A binder for this DUF952 domain-containing protein faces a mixed chemical problem. The site offers greasy side chains that need covering, a strand whose backbone needs hydrogen-bond partners, and flanking helices that set charged groups beside tryptophans. The binder here is a nanobody, numbered sequentially along its chain. All structures and effects on binding are computational predictions, not measurements.

Target sequence: MSIILHIARRQDWEASVPYGYYEPDSLDTDGFIHCSTIGQTVDIANQFYANQQDLVLLCIDKYQTEAEVKYEVPACAGDEWAGSLFPRIYGPLNLSAVVLVVEFVPGEDGMFKLPAEIGWLIASLN

Starting nanobody: QVQLQESGGGLVQAGSSLRLACAATGSFFSIFQIGWYRQAPGKQRGMVAIIINGGGTIYADSVKGRFTISRDNAKNTVYLQMNSLKPEDTATYYCHALITVLEGGQLVLRYYWGQGTQVTVSS

Structure prediction before any mutation:
Amino acid sequence: MSIILHIARRQDWEASVPYGYYEPDSLDTDGFIHCSTIGQTVDIANQFYANQQDLVLLCIDKYQTEAEVKYEVPACAGDEWAGSLFPRIYGPLNLSAVVLVVEFVPGEDGMFKLPAEIGWLIASLN
Amino acid sequence: QVQLQESGGGLVQAGSSLRLACAATGSFFSIFQIGWYRQAPGKQRGMVAIIINGGGTIYADSVKGRFTISRDNAKNTVYLQMNSLKPEDTATYYCHALITVLEGGQLVLRYYWGQGTQVTVSS
Repeated sequence: MSIILHIARRQDWEASVPYGYYEPDSLDTDGFIHCSTIGQTVDIANQFYANQQDLVLLCIDKYQTEAEVKYEVPACAGDEWAGSLFPRIYGPLNLSAVVLVVEFVPGEDGMFKLPAEIGWLIASLN
Repeated sequence: QVQLQESGGGLVQAGSSLRLACAATGSFFSIFQIGWYRQAPGKQRGMVAIIINGGGTIYADSVKGRFTISRDNAKNTVYLQMNSLKPEDTATYYCHALITVLEGGQLVLRYYWGQGTQVTVSS
């Protein structure tokens, strides 16, 4: 699977365009960009982003990133995520690796569901 | 200012074809992604087809094989060729794009929606 996902605030993603690179604060604080697999993303969104508006999903081809992608267990995983490997981008994300941007909005109950666009993107790559 | 203008909708019988066009007009630097969404009454707006960054195309399962999205870069226009139309394709079709524009001396990425064009497919 070449696609990994990143939940971004719309404002932060939009600010990346003048430089051709997306550089979220986690590069300074953690040393990498937090990503998730398609199977992980909805649960991460509901745990950490509940009721947040103005989010986008960046659909990233990990084989087109200039920075290294590693799959690692989060240091502060909590019980639910212990032992799970999460994709991490160790450097600025070149925008050419972002193949699709999708609005990522919670439903009326404040909970996220995976956008159908993601499934159709995956099907198009096969 | 950037505008997306749809055309080509109408009322047709099932099995017929239509071609929608979406022209991007105004001052902008580049189009990151562009395509079509549709919304039937009482339904949520859903993706139909998109030209993604890098030039690939994606289609909703319900239209794959019947609809074709294409782009004329010289005219900044995207087309949706809709063949073998079904009553279930009845909807307002919206052009949607993510476009790089200049605002306040900086390039920024902005989302645009057209006003929509009605497609009605009768039995």

Each variant is made from, and compared with, the working design: the best so far. Only improvements are carried forward.

## Variant 1

Q: Does Gln33 to Asn, in CDR1, render the binder less effective?

A: Yes, it is predicted to be less effective. Gln33 hydrogen-bonds to the backbone of target Val101. The shorter Asn keeps that bond, adds another to the Val99 backbone and touches Leu100. These contacts do not explain the decline: a busier interface need not be a better one.

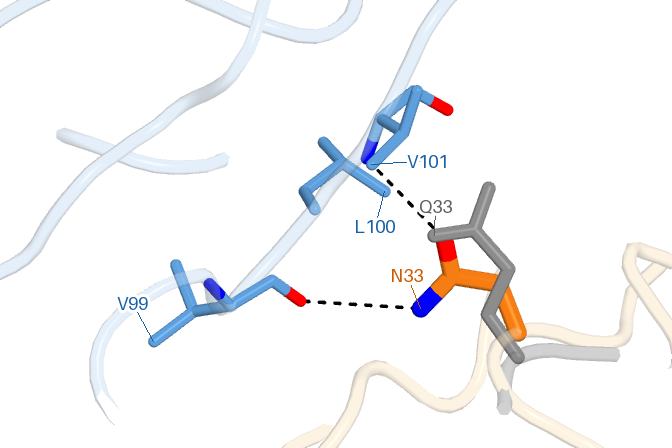
Gln33 to Asn near target Val99, Leu100 and Val101, with the old side chain gray, the new one orange and target residues blue. Here and below, any dashes link polar atoms that lie close in one sampled model; some don't hold up in repeat predictions, and the text doesn't count them.

## Variant 2

Q: With Ile52 to Thr, in CDR2, which way does binding move?

A: Sharply downward, by prediction. Ile52 rests against target Val99 and Leu100, whereas the Thr variant cannot be placed reliably on the target. Thr is smaller and carries a hydroxyl, probably a poor match for this greasy patch.

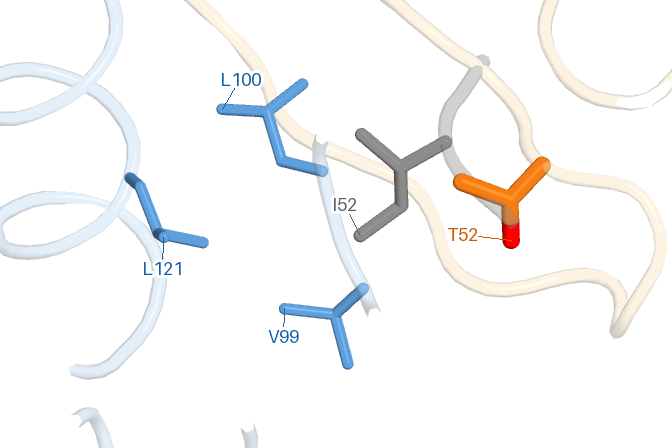
Ile52 to Thr beside target Val99, Leu100 and Leu121.

## Variant 3

Q: Rate Gln33 to Ile together with Tyr111 to Glu, in CDR3: helps, hurts, or neutral?

A: The pair hurts predicted binding badly, and no trustworthy complex emerges. Ile cannot make the side-chain hydrogen bond from Gln33 to target Val101, while Glu replaces the ring lying against target Arg10 with a charge. Either could be responsible.

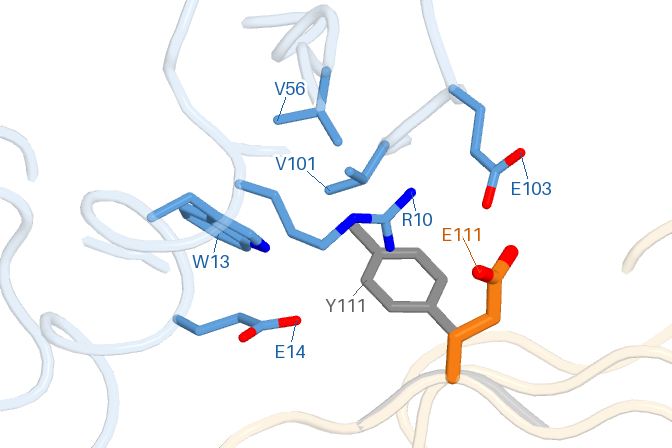
Tyr111 to Glu, superimposed near target Arg10, Trp13, Glu14 and Glu103.

## Variant 4

Q: After Leu109 to His and Tyr111 to Glu, both in CDR3, does the nanobody bind more or less avidly?

A: Far less avidly, the prediction suggests, with no dependable placement. His brings polarity where Leu109 covers target Trp13 and Val17. Glu111 might pair with target Arg10, but could also be repelled by nearby Glu14 and Glu103. Neither substitution is isolated here.

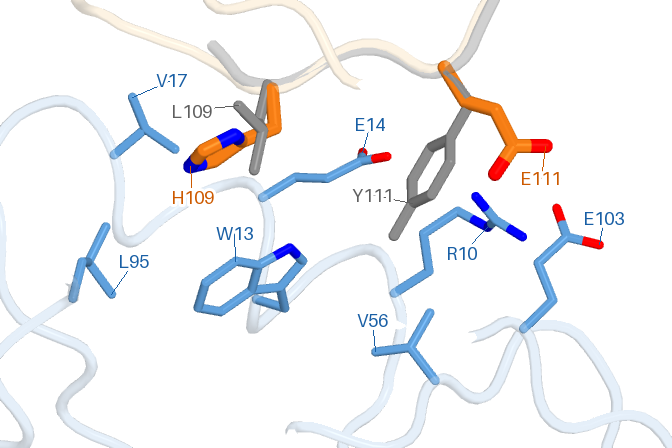
Leu109 to His and Tyr111 to Glu, superimposed near target Arg10, Trp13, Glu14 and Val17.

## Variant 5

Q: Is Ile52 to Leu, combined with Leu107 to Pro in CDR3, harmful or helpful to the complex?

A: Helpful, as modelled, and both enter the working design. Leu52 keeps contact with target Leu100 and exchanges Val99 for Leu121. Leu107 only grazes target Val17 and Pro18, whereas Pro107 settles against Pro18 and may also stiffen its loop. This variant alone cannot divide the credit.

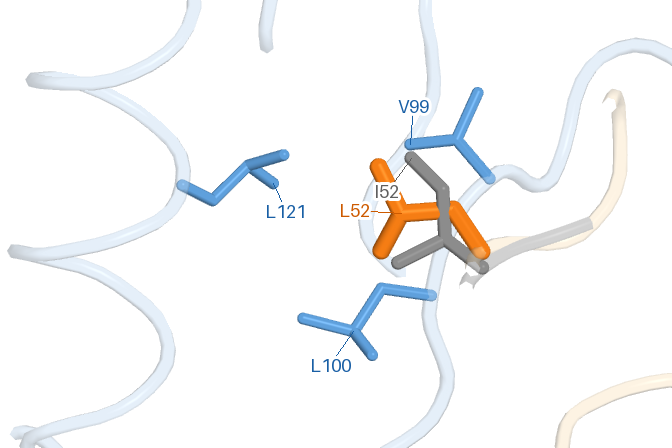
Ile52 to Leu beside target Val99, Leu100 and Leu121.

## Variant 6

Q: Do Gln33 to Tyr and Leu98 to Trp, in CDR3, make the binder less effective?

A: Yes, much less effective by prediction, and its placement becomes uncertain. In the working design, Gln33 touches target Leu100 and bonds to the Val101 backbone, while binder Leu98 leans on Val101. Two large rings may overcrowd this spot, though one might be enough.

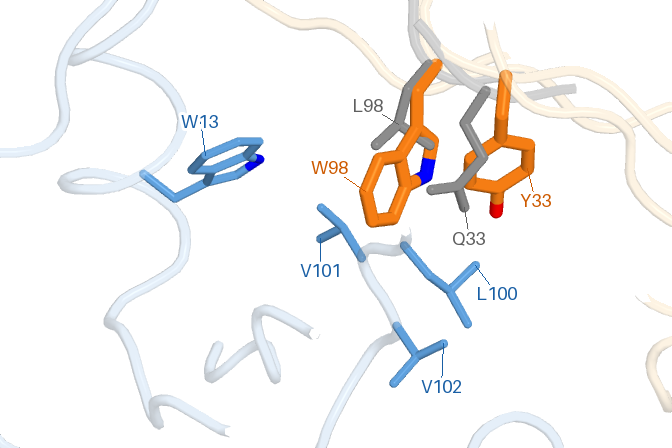
Leu98 to Trp and Gln33 to Tyr, superimposed near target Trp13, Leu100, Val101 and Val102.

## Variant 7

Q: For Gln33 to Asn in the current working design, what is the direction of any change?

A: Steeply downward for computed binding. Asn33 bonds to the backbone of target Val98 and Val99, giving up the contacts of Gln33 with Leu100 and Val101, and the nanobody sits differently. Asn fares worse in both backgrounds, suggesting that the longer reach of Gln suits this strand.

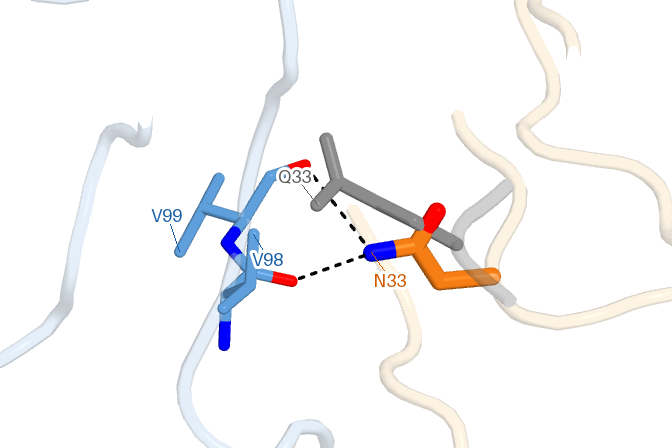
Gln33 to Asn near target Val98 and Val99, with the two designs superimposed.

## Variant 8

Q: Does Leu98 to Thr help, hurt, or leave binding alone?

A: It is predicted to hurt greatly. Binder Leu98 supplies a nonpolar contact with target Val101, and with Thr no convincing bound arrangement is found. The short, polar side chain plausibly leaves that valine poorly covered.

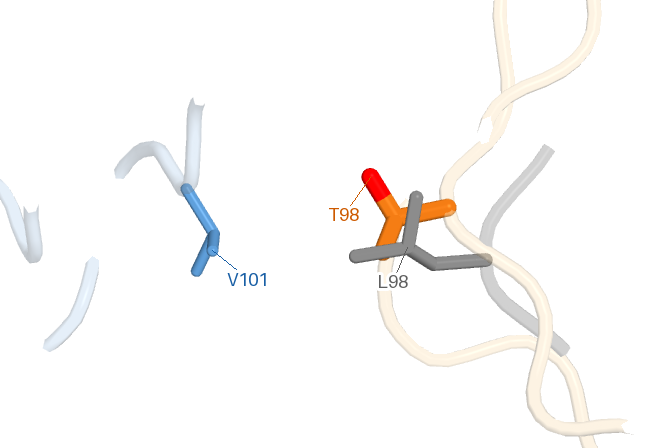
Leu98 to Thr beside target Val101.

## Variant 9

Q: After Leu109 to Val, is binding more or less avid?

A: Much less avid, according to the model. Leu109 spans target Trp13 and Val17, but Val reaches only Val17. Binder Phe32 also loses target Val98, and Tyr111 loses Glu14. Being hydrophobic is apparently not enough here; length seems to matter too.

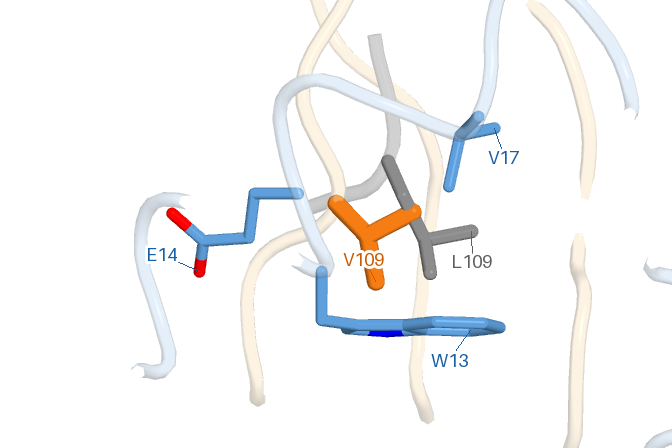
Leu109 to Val near target Trp13, Glu14 and Val17.

## Variant 10

Q: Is Tyr111 to Phe harmful or helpful?

A: Helpful to predicted binding, so Phe111 joins the working design. Tyr111 lies against target Arg10 and Glu14 on a helix, while Phe111 meets Val101 and Glu103 on the strand. Removing the hydroxyl may let the ring settle against the nonpolar surface there.

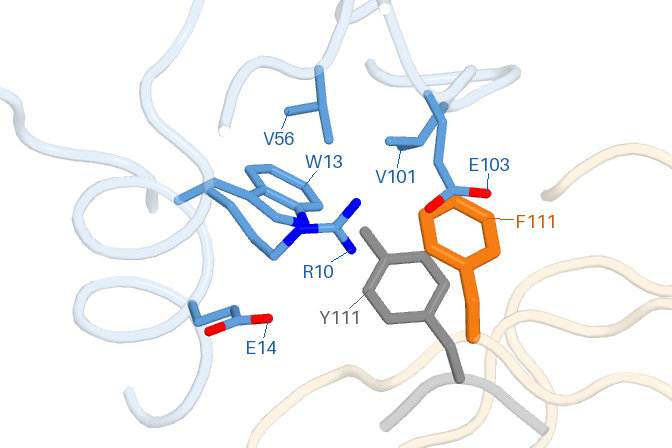
Tyr111 to Phe among target Arg10, Glu14, Val101 and Glu103.

## Variant 11

Q: Does Ile58 to Lys, in CDR2, render the binder less effective?

A: Yes, far less effective in the prediction. Ile58 makes a hydrophobic contact with target Leu121. Lys58 instead forms a salt bridge with Glu14, with the nanobody docked another way. The charge probably suits the leucine's surroundings poorly, and the new ion pair does not compensate.

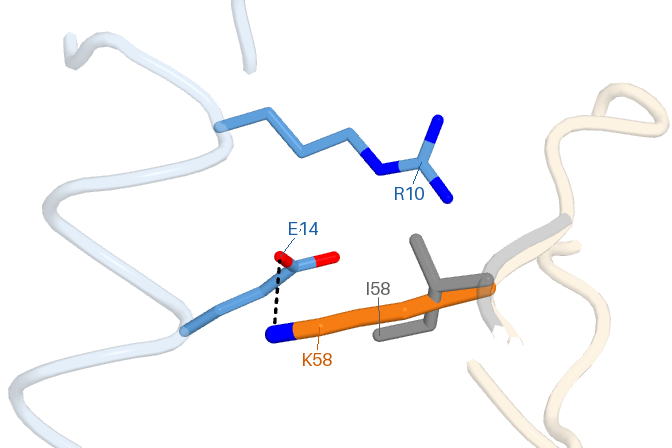
Ile58 to Lys near target Arg10 and Glu14, with the two designs superimposed.

## Variant 12

Q: For Phe29 to Leu, in CDR1, which way does binding shift?

A: Upward: computed binding improves, and the working design takes Leu29. Neither side chain touches the target consistently, so contacts offer no explanation. An indirect effect on the loop that carries binder Phe32 and Gln33 is possible.

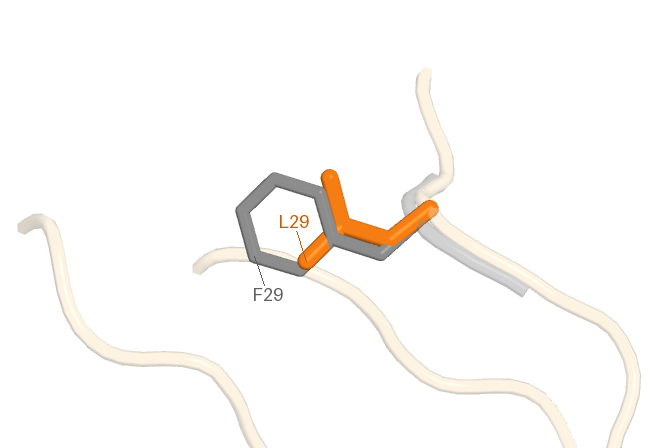
Phe29 to Leu, with no target residue close enough to be drawn.

## Variant 13

Q: Rate Tyr59 to Arg, in CDR2, together with Leu98 to His: helps, hurts, or neutral?

A: Together they hurt modelled binding. Binder residue 59 only brushes target Trp120 either way, and His98 retains the Val101 contact. Binder Ile58 gains target Leu100, while Phe111 trades Val101 for Trp13 and Val56. The more polar His may cover Val101 less well, but Arg59 could also contribute.

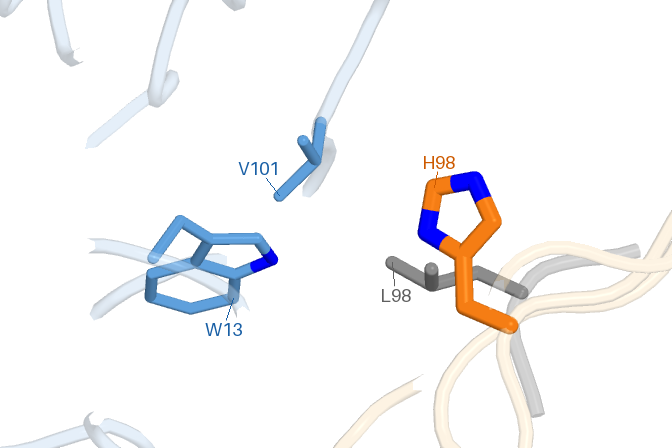
Leu98 to His near target Trp13 and Val101.

## Variant 14

Q: After Leu52 to Ile, does the nanobody bind more or less avidly?

A: Apparently neither; predicted binding is about the same, and Leu52 stays. Ile keeps target Leu100 and swaps Leu121 back for Val99, so either hydrophobic isomer seems to serve. This points to Pro107 as the likelier source of the gain in Variant 5, although the background has since changed.

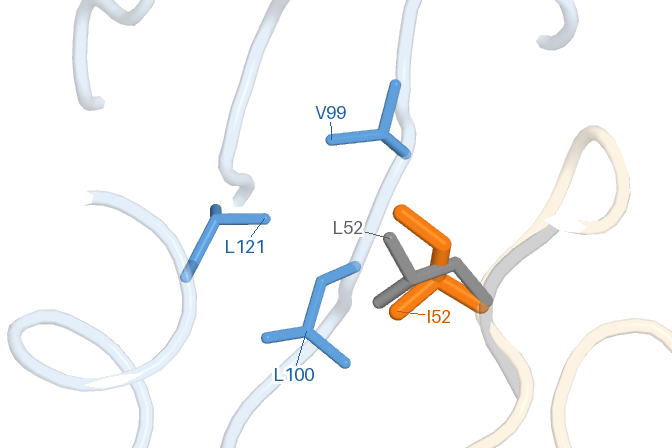
Leu52 to Ile beside target Val99, Leu100 and Leu121.

## Variant 15

Q: Is Phe32 to Val, in CDR1, harmful or helpful to the complex?

A: Very harmful, as computed. The Phe32 ring bridges target Trp13 and Val98, linking a helix to a loop. Val32 holds no lasting contact, probably because it is too short, and a new touch between binder Gln33 and target Leu100 does not make up for it.

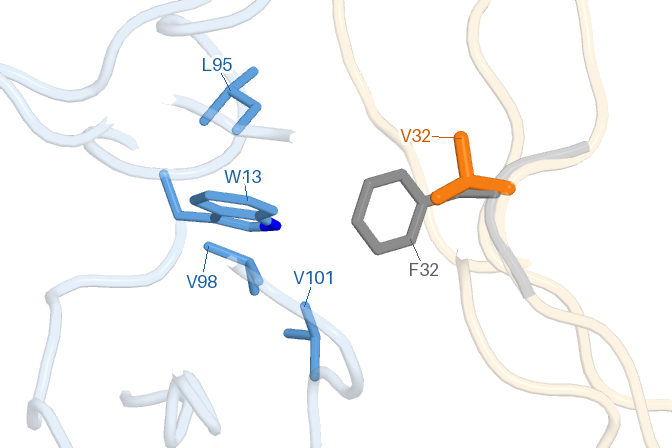
Phe32 to Val near target Trp13, Leu95, Val98 and Val101.

## Variant 16

Q: Do Ile50 to Met and Asn53 to Leu, both in CDR2, make the binder less effective?

A: Yes, it is expected to be far less effective. Ile50 contacts target Leu100. Asn53 bonds to the Val98 backbone, pairs backbone to backbone with Val99 and nestles against that valine. Neither replacement engages the target steadily. Binder Leu52 also loses Leu121, although Ile58 gains Leu100 and Arg110 presses against Glu14. The pair's effects cannot be separated here.

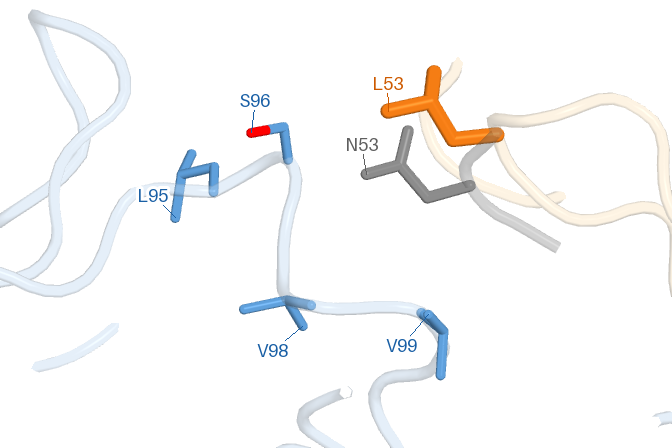
Asn53 to Leu near target Leu95, Ser96, Val98 and Val99.

## Variant 17

Q: For Asn53 to Leu alone, what is the direction of any change?

A: Strongly downward in the prediction. The bonds to target Val98 and Val99 vanish, and binder Phe32 loses Trp13. Leu has no amide to offer the backbone, and losing that anchor may unseat the neighboring main-chain bond too. This substitution could account for Variant 16, leaving the effect of Met50 unknown.

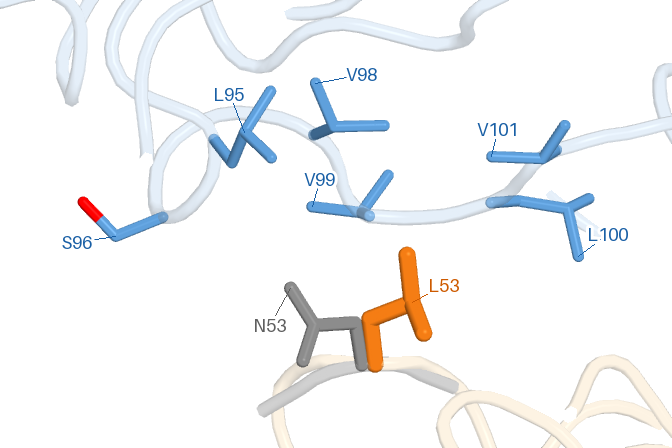
Asn53 to Leu near target Val98, Val99, Leu100 and Val101.

## What the target asks of a binder

The best design is Variant 12, carrying Phe29 to Leu, Ile52 to Leu, Leu107 to Pro and Tyr111 to Phe. Its interface is modelled with confidence, and its predicted binding is far better than the starting nanobody's.

Final sequence: QVQLQESGGGLVQAGSSLRLACAATGSFLSIFQIGWYRQAPGKQRGMVAIILNGGGTIYADSVKGRFTISRDNAKNTVYLQMNSLKPEDTATYYCHALITVLEGGQPVLRFYWGQGTQVTVSS

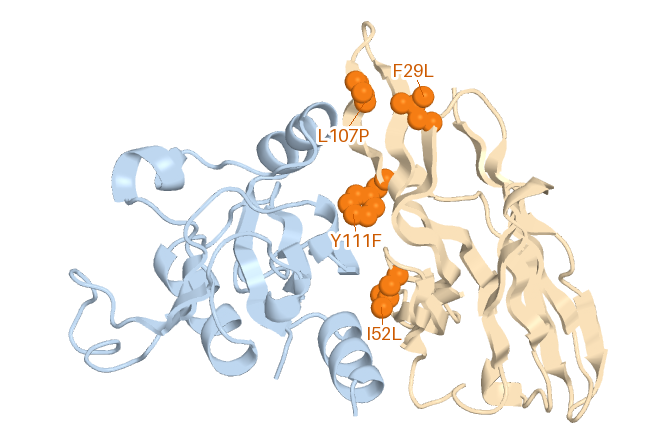
The whole final complex, with the target pale blue, the binder pale orange and side chains that differ from the start as orange spheres.

The predictions favor polar anchors surrounded by well-fitted hydrophobic side chains. Binder Asn53 and Gln33 supply the anchors, bonding to the target backbone at Val98, Val99 and Val101. Leu or Ile at binder position 52 covers target Leu100, Ile58 meets Leu121, and Leu98 and Phe111 cover Val101. Target Trp13 seems to need the full reach of binder Phe32 and Leu109. Pro107 appears to suit target Pro18, and Leu29 is preferred for reasons the contacts do not reveal.

Binder Ile50 against target Leu100, the Arg110 salt bridge to Glu14, and framework contacts from Tyr37, Met47, Ala60 and Asp61 around Glu117 and Trp120 complete the interface, though none is tested alone.

The predictions argue against shortening Phe32, Gln33 or Leu109, replacing the amide of Asn53 with a hydrocarbon, and putting small polar or charged side chains at hydrophobic positions 52, 58 and 98. Added hydrogen bonds or salt bridges are no assurance of better modelled binding, especially when the nanobody shifts to make them.